Scientist: The target is an FCD domain-containing protein from Nocardia, possibly just one domain of it, and the binder is a nanobody, numbered sequentially along its chain.

Target: MTWTELHQRTDIVHTVLARAQVDPNDPGLFAGLPDLDRLFGGVDGLLRALANRWDNHLRVKVEQAEFDGKTLVEAYLELAAEQPALRALLDAHTAIGQTTRDRALAR

Starting nanobody: QVQLVESGGGLVQPGGRLRLSCAASGFESSNYVMQWYRQSPGTERELVAAIDLENGDADYGDSVKGRFTISRDNAKTTVYLEMNSLKPEDTATYYCSAYVRKKTYWGRGTQVTVSS

Predicted complex (target, then binder):
Amino acid sequence: MTWTELHQRTDIVHTVLARAQVDPNDPGLFAGLPDLDRLFGGVDGLLRALANRWDNHLRVKVEQAEFDGKTLVEAYLELAAEQPALRALLDAHTAIGQTTRDRALAR
Amino acid sequence: QVQLVESGGGLVQPGGRLRLSCAASGFESSNYVMQWYRQSPGTERELVAAIDLENGDADYGDSVKGRFTISRDNAKTTVYLEMNSLKPEDTATYYCSAYVRKKTYWGRGTQVTVSS
Repeated sequence: MTWTELHQRTDIVHTVLARAQVDPNDPGLFAGLPDLDRLFGGVDGLLRALANRWDNHLRVKVEQAEFDGKTLVEAYLELAAEQPALRALLDAHTAIGQTTRDRALAR
Repeated sequence: QVQLVESGGGLVQPGGRLRLSCAASGFESSNYVMQWYRQSPGTERELVAAIDLENGDADYGDSVKGRFTISRDNAKTTVYLEMNSLKPEDTATYYCSAYVRKKTYWGRGTQVTVSS
């Protein structure tokens, strides 16, 4: 990954999170993202990268919480308060994937 | 607001090593790239290394590949530049930099001098 690509990827993530802060269900949430296919492998790739970002941050928070004597719930709530747009975006789009599977199984 | 404070510069012999640190504050802990630039008198600033603070992906300038390593701490408030096999041509003022929303922020720099 070149540093030009690092800048481009960071700009895409920032744009999408800013849009999600306003409306995580915006029909234009993923519109007009330069080189999305090359940089992330499309919207699905971007969503996987964002989900991995959440998981990595949570893992670090949980490790720190164990050291500090905090609960898992406290770690989760701290992260959700720190990154509300990311959580909202993942709830709207990653929950759709999980919800779709869960709903299919219940049907 | 955004503050970037470098430390760890100094005088070192050729073949030596140094570790630069950059403490970052005043912006979100995500959604940015941290960078090291350097500048010698009479030259333009040169991008040396960059790291995505969120996932740790990094890139390096050709002249430092294999010798320099950029890294971050778990709290994502400090970025490091490990400089090994230092050469006289690495002598420069090293600047910590942050790239956020197409805008670049700069520290004040730390001097690295490599001489026998």

Where is the site?

Colleague: It spans the target's N-terminus, the helix from Trp3 to His14, and a helical stretch around Arg53 and His57. All structures and binding effects here are computed and would need testing by experiment.

Scientist: What does Tyr99Asn in CDR3 do?

Colleague: It underperforms badly in silico. Tyr99 lies against the target's His7 and Asp11 and hydrogen-bonds to Asp11. With asparagine, no reliable binding arrangement emerges, probably because it lacks the ring's reach and surface.

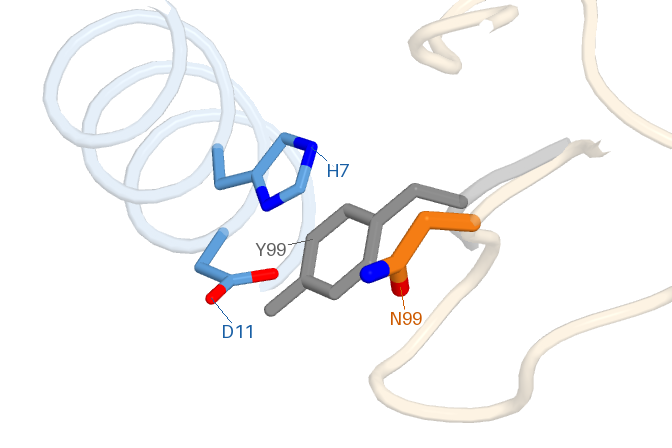
Tyr99Asn overlaid on the earlier pose by His7 and Asp11, with the old side chain gray, the new one orange and target residues blue. In every panel, a dashed line is a polar contact in that particular model; a bond that most other predictions lack is treated as absent in the text.

Scientist: And Val100Tyr, next door?

Colleague: That comes out ahead in the prediction and enters the parent sequence. Neither side chain touches the target consistently, but the binder's Asn31 gains packing and a backbone hydrogen bond at the target's Thr10, suggesting an indirect effect.

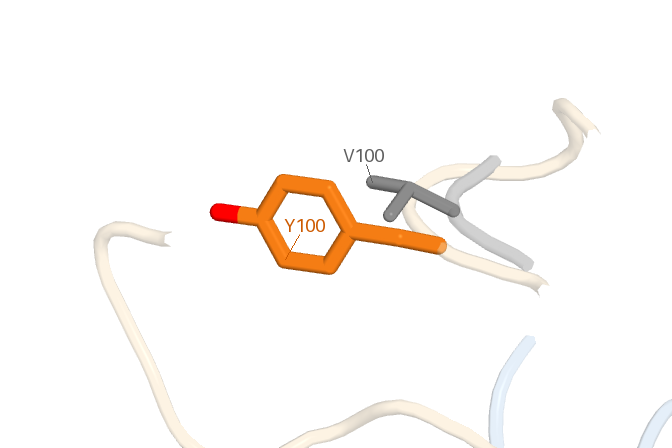
Val100Tyr, with no target residue close enough to draw.

Scientist: What about Glu54Asp in CDR2?

Colleague: It underperforms in silico. The salt bridge to the target's Arg53 survives, but the packing and hydrogen bond with His57 go. Aspartate, one carbon shorter, seems less able to serve both partners.

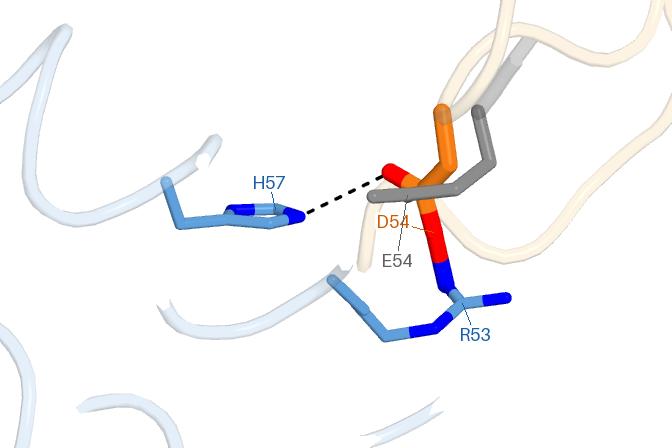
Glu54Asp beside the target's Arg53 and His57.

Scientist: How does Ser29Asp/Ala58Thr fare?

Colleague: The pair outperforms the parent sequence in silico, and both edits stay. Position 29 in CDR1 has no lasting contact, and 58 in CDR2 only grazes the target's Met1, before and after. The binder's Gln35 and Tyr37 gain hydrogen bonds to the target's Trp3, but neither edit can be credited alone.

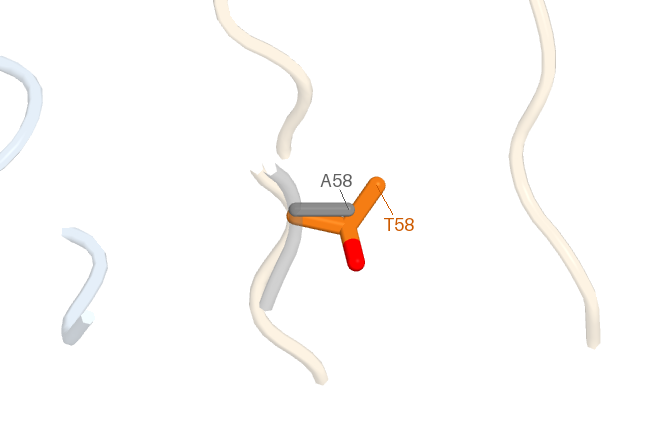
Ala58Thr, with no target residue within drawing range.

Scientist: What happens with Asn31Asp in CDR1?

Colleague: The prediction puts it behind. Asn31 rests on the target's Thr10 and Val13 and bonds to the Thr10 backbone. Aspartate trades this for a salt bridge to Arg53, and the binder's Gln35 and Tyr37 let go of Trp3. The charge apparently cannot replace the amide's fit.

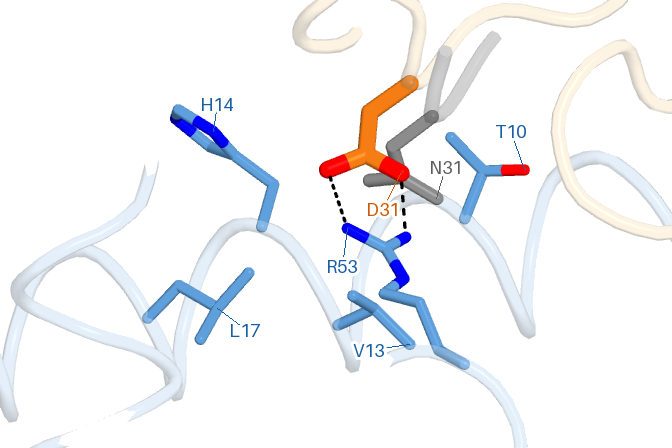
Asn31Asp near the target's Thr10, Val13 and Arg53.

Scientist: And Asn31Asp/Thr104Asp?

Colleague: This design comes out far behind in the prediction. Asp31 makes the same trade, while CDR3 position 104, previously out of contact, brushes the target's His7. The binder's Lys102 loses a hydrogen bond to the target's Thr15. The second aspartate seems to add a cost, though its faint contact hardly explains why.

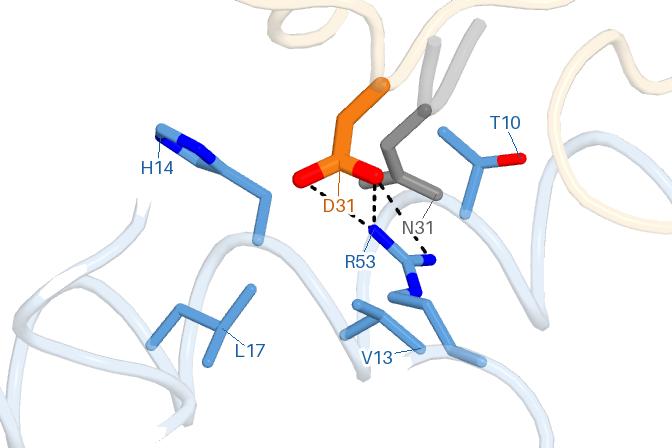
Asn31Asp from the paired design, with the target's Thr10, Val13 and Arg53.

Scientist: How about Asn31Ile?

Colleague: It underperforms the parent sequence in silico. Isoleucine packs against the target's Thr10, Val13 and Arg53, but its side chain cannot hydrogen-bond to the Thr10 backbone. Both replacements lose that bond, which suggests it matters.

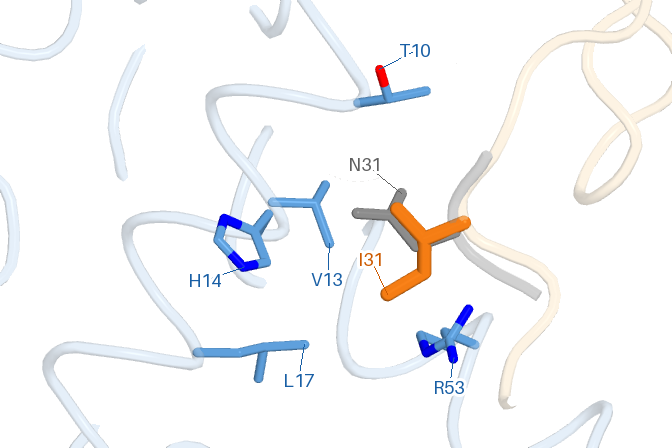
Asn31Ile among the target's Thr10, Val13 and Arg53.

Scientist: What does Glu54Asp do in the current parent sequence?

Colleague: It comes out behind in the prediction. This time it keeps both the salt bridge to the target's Arg53 and the hydrogen bond to His57, but still stops packing against His57. That packing may be what the longer glutamate adds.

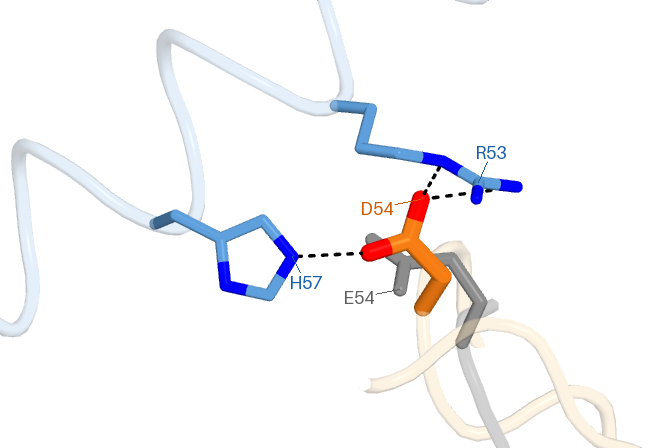
Glu54Asp with the target's Arg53 and His57.

Scientist: What about Tyr32Asp/Gln35Thr, both in CDR1?

Colleague: In silico it underperforms by a wide margin, and the complex has no dependable arrangement. Tyr32 only skims the target's Thr10, whereas Gln35 hydrogen-bonds to Trp3 and His7. Threonine may be too short, or the new charge disruptive; this design cannot separate the two.

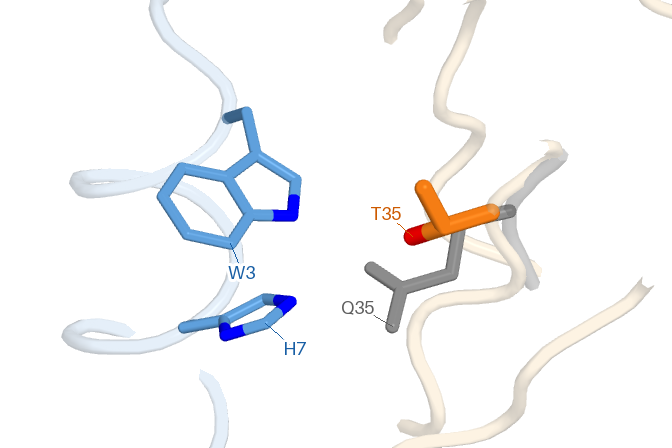
Gln35Thr overlaid on the earlier pose, by the target's Trp3 and His7.

Scientist: And Asn31Ile/Arg101Leu?

Colleague: The prediction places the pair behind the parent sequence. Leu101 in CDR3 leans on the target's His14 as arginine does, and Ile31 picks up His14 and Arg53. However, the bond to Thr10 goes, as do the Trp3 contacts of the binder's Gln35 and Tyr37. Asn31Ile also trails alone, so leucine need not be responsible.

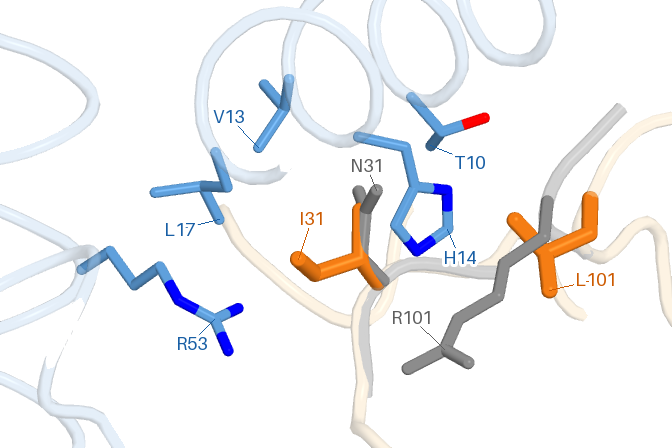
Asn31Ile/Arg101Leu near the target's Thr10, Val13, His14 and Arg53.

Scientist: What does Glu54Leu give?

Colleague: A design that underperforms heavily in silico. Leucine packs against the target's Phe40 and Arg53 but gives up the salt bridge and all contact with His57. Hydrophobic contact seems a poor substitute for a carboxylate beside arginine.

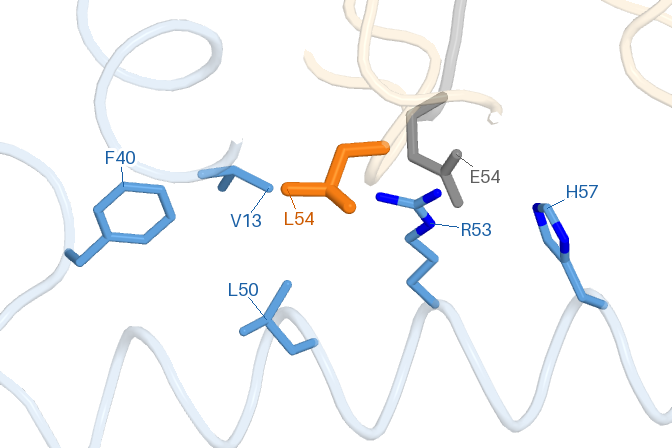
Glu54Leu near the target's Phe40, Arg53 and His57.

Scientist: How does Val33Thr in CDR1 do?

Colleague: It lands far behind in the prediction. Threonine keeps valine's packing on the target's Leu6 and His7 and adds a hydrogen bond to His7, while the binder's Gln35 and Lys102 lose bonds to Trp3 and Thr15. Burying a hydroxyl beside Leu6 may cost more than the new bond returns.

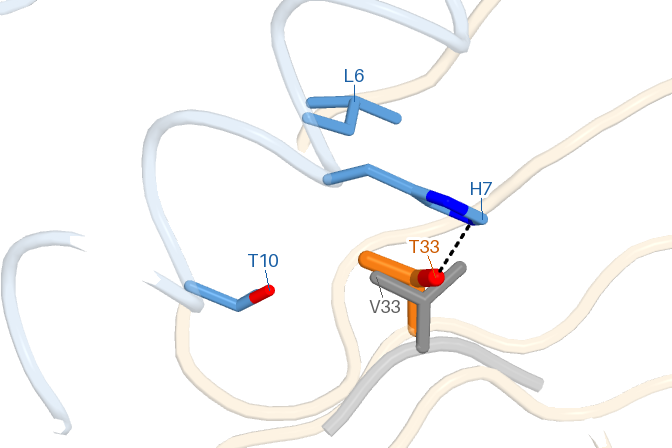
Val33Thr beside the target's Leu6, His7 and Thr10.

Scientist: What about Arg101Ile?

Colleague: It comes out about level in the prediction and is not kept. Either side chain rests against the target's His14, so the positive charge looks dispensable. The binder's Asn31 gains bonds to His14, while some contact with Thr10 and Trp3 fades.

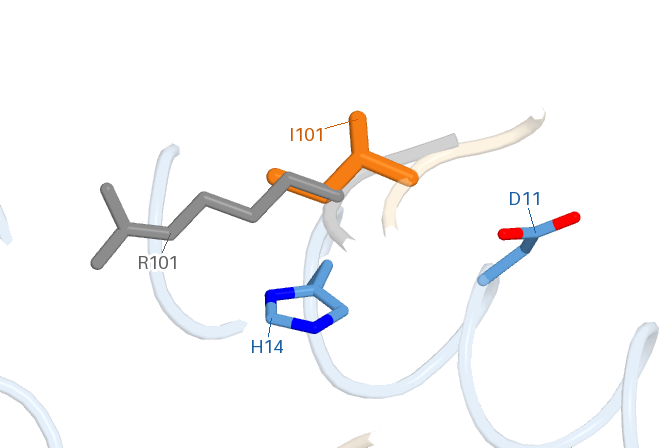
Arg101Ile near the target's Asp11 and His14.

Scientist: And Asn55Ser in CDR2?

Colleague: This design outperforms in silico and becomes the parent sequence. Asparagine just grazes the target's Arg9, and serine has no persistent contact. The binder's Asp59 gains packing on the target's Met1, but some on Thr10 and Trp3 is lost, so the contacts leave the gain unexplained.

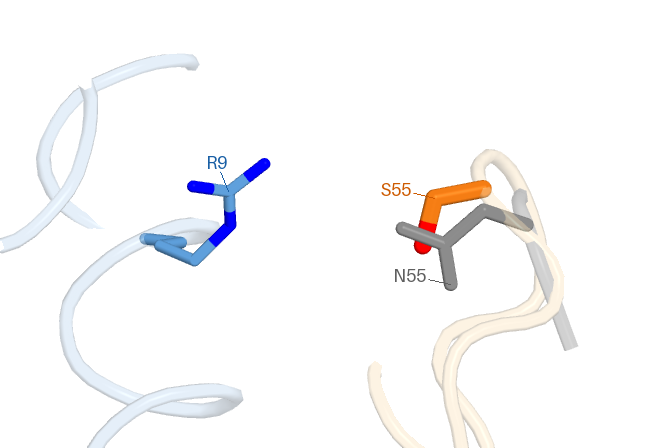
Asn55Ser near the target's Arg9.

Scientist: How does Glu54Asp/Arg101Leu compare?

Colleague: It falls far behind in the prediction. Asp54 keeps its polar links to the target's Arg53 and His57 but again loses the His57 packing. Leu101 still touches His14, without the hydrogen bond arginine makes in this parent sequence. Both losses may contribute.

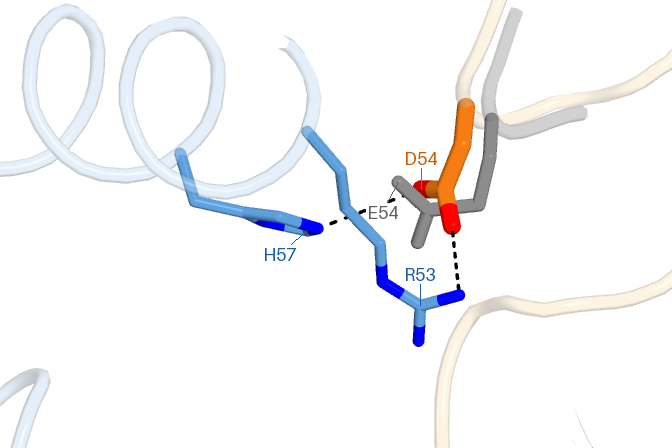
Glu54Asp from the paired design, beside the target's Arg53 and His57.

Scientist: What happens with Tyr32Leu?

Colleague: It comes out ahead in the prediction and is carried forward. Like tyrosine, leucine only skims the target's Thr10, but the binder's Asn31 regains its packing there. Perhaps the smaller hydrophobic side chain lets CDR1 settle.

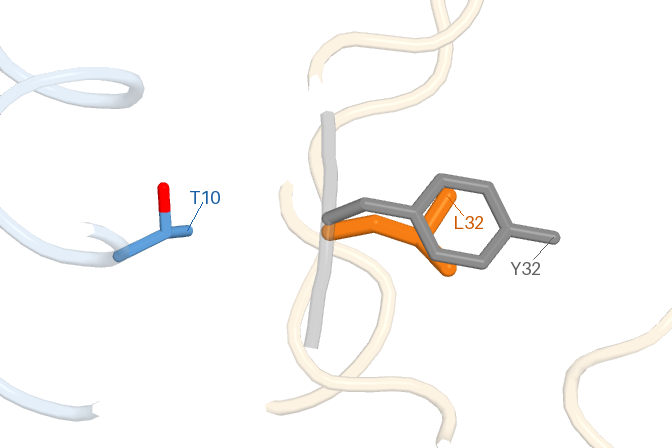
Tyr32Leu near the target's Thr10.

Scientist: And Ser30Gly in CDR1?

Colleague: It underperforms in silico. A faint touch on the target's His57 gives way to one on Arg53, and the binder's Arg101 loses its hydrogen bond to His14. Glycine may loosen the loop, though these contacts cannot establish that.

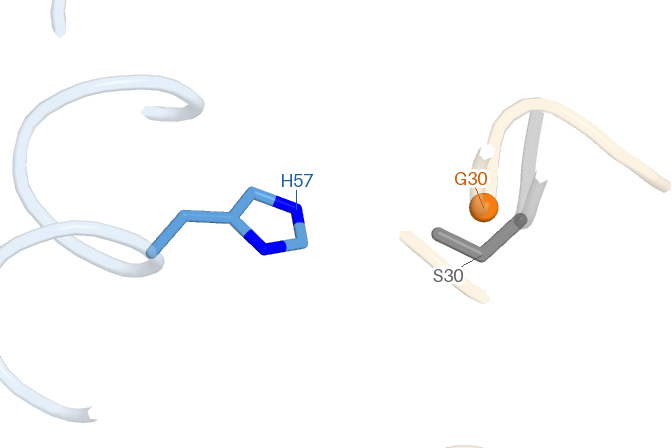
Ser30Gly near the target's His57.

Scientist: Which design is best overall?

Colleague: The one carrying Ser29Asp/Tyr32Leu/Asn55Ser/Ala58Thr/Val100Tyr. It far outperforms the starting nanobody in silico, with a confidently predicted interface.

Its sequence is: QVQLVESGGGLVQPGGRLRLSCAASGFEDSNLVMQWYRQSPGTERELVAAIDLESGDTDYGDSVKGRFTISRDNAKTTVYLEMNSLKPEDTATYYCSAYYRKKTYWGRGTQVTVSS

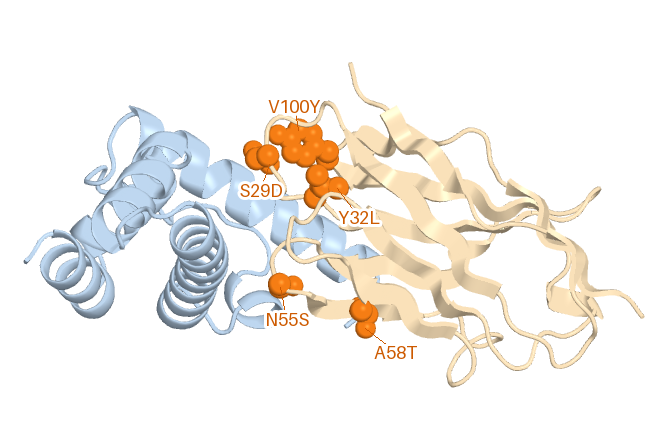
The final complex, with the target pale blue, the binder pale orange and side chains that differ from the start as orange spheres.

Scientist: So what does this target want from a binder?

Colleague: The predictions favor keeping the binder's main contacts: a long acidic Glu54 for the target's Arg53 and His57, an aromatic hydrogen-bonding Tyr99 for His7 and Asp11, a nonpolar Val33 for Leu6 and His7, and a neutral amide, Asn31, for Thr10, Val13 and Arg53.

Other contacts are modelled but not tested singly. The binder's Gln35 bonds to His7, Leu47 and Asp59 hold Trp3, Asp57 pairs with Arg9, and Lys102 rests on Asp11. Position 101 covers His14 and tolerates isoleucine in the one setting tried.

The predictions argue against shortening 54 or 99, removing the charge at 54, placing a hydroxyl at 33, aspartate or isoleucine at 31, or glycine at 30. An added hydrogen bond or salt bridge guarantees nothing, and the predicted gains all come from edits at positions with little direct contact, around a conserved core.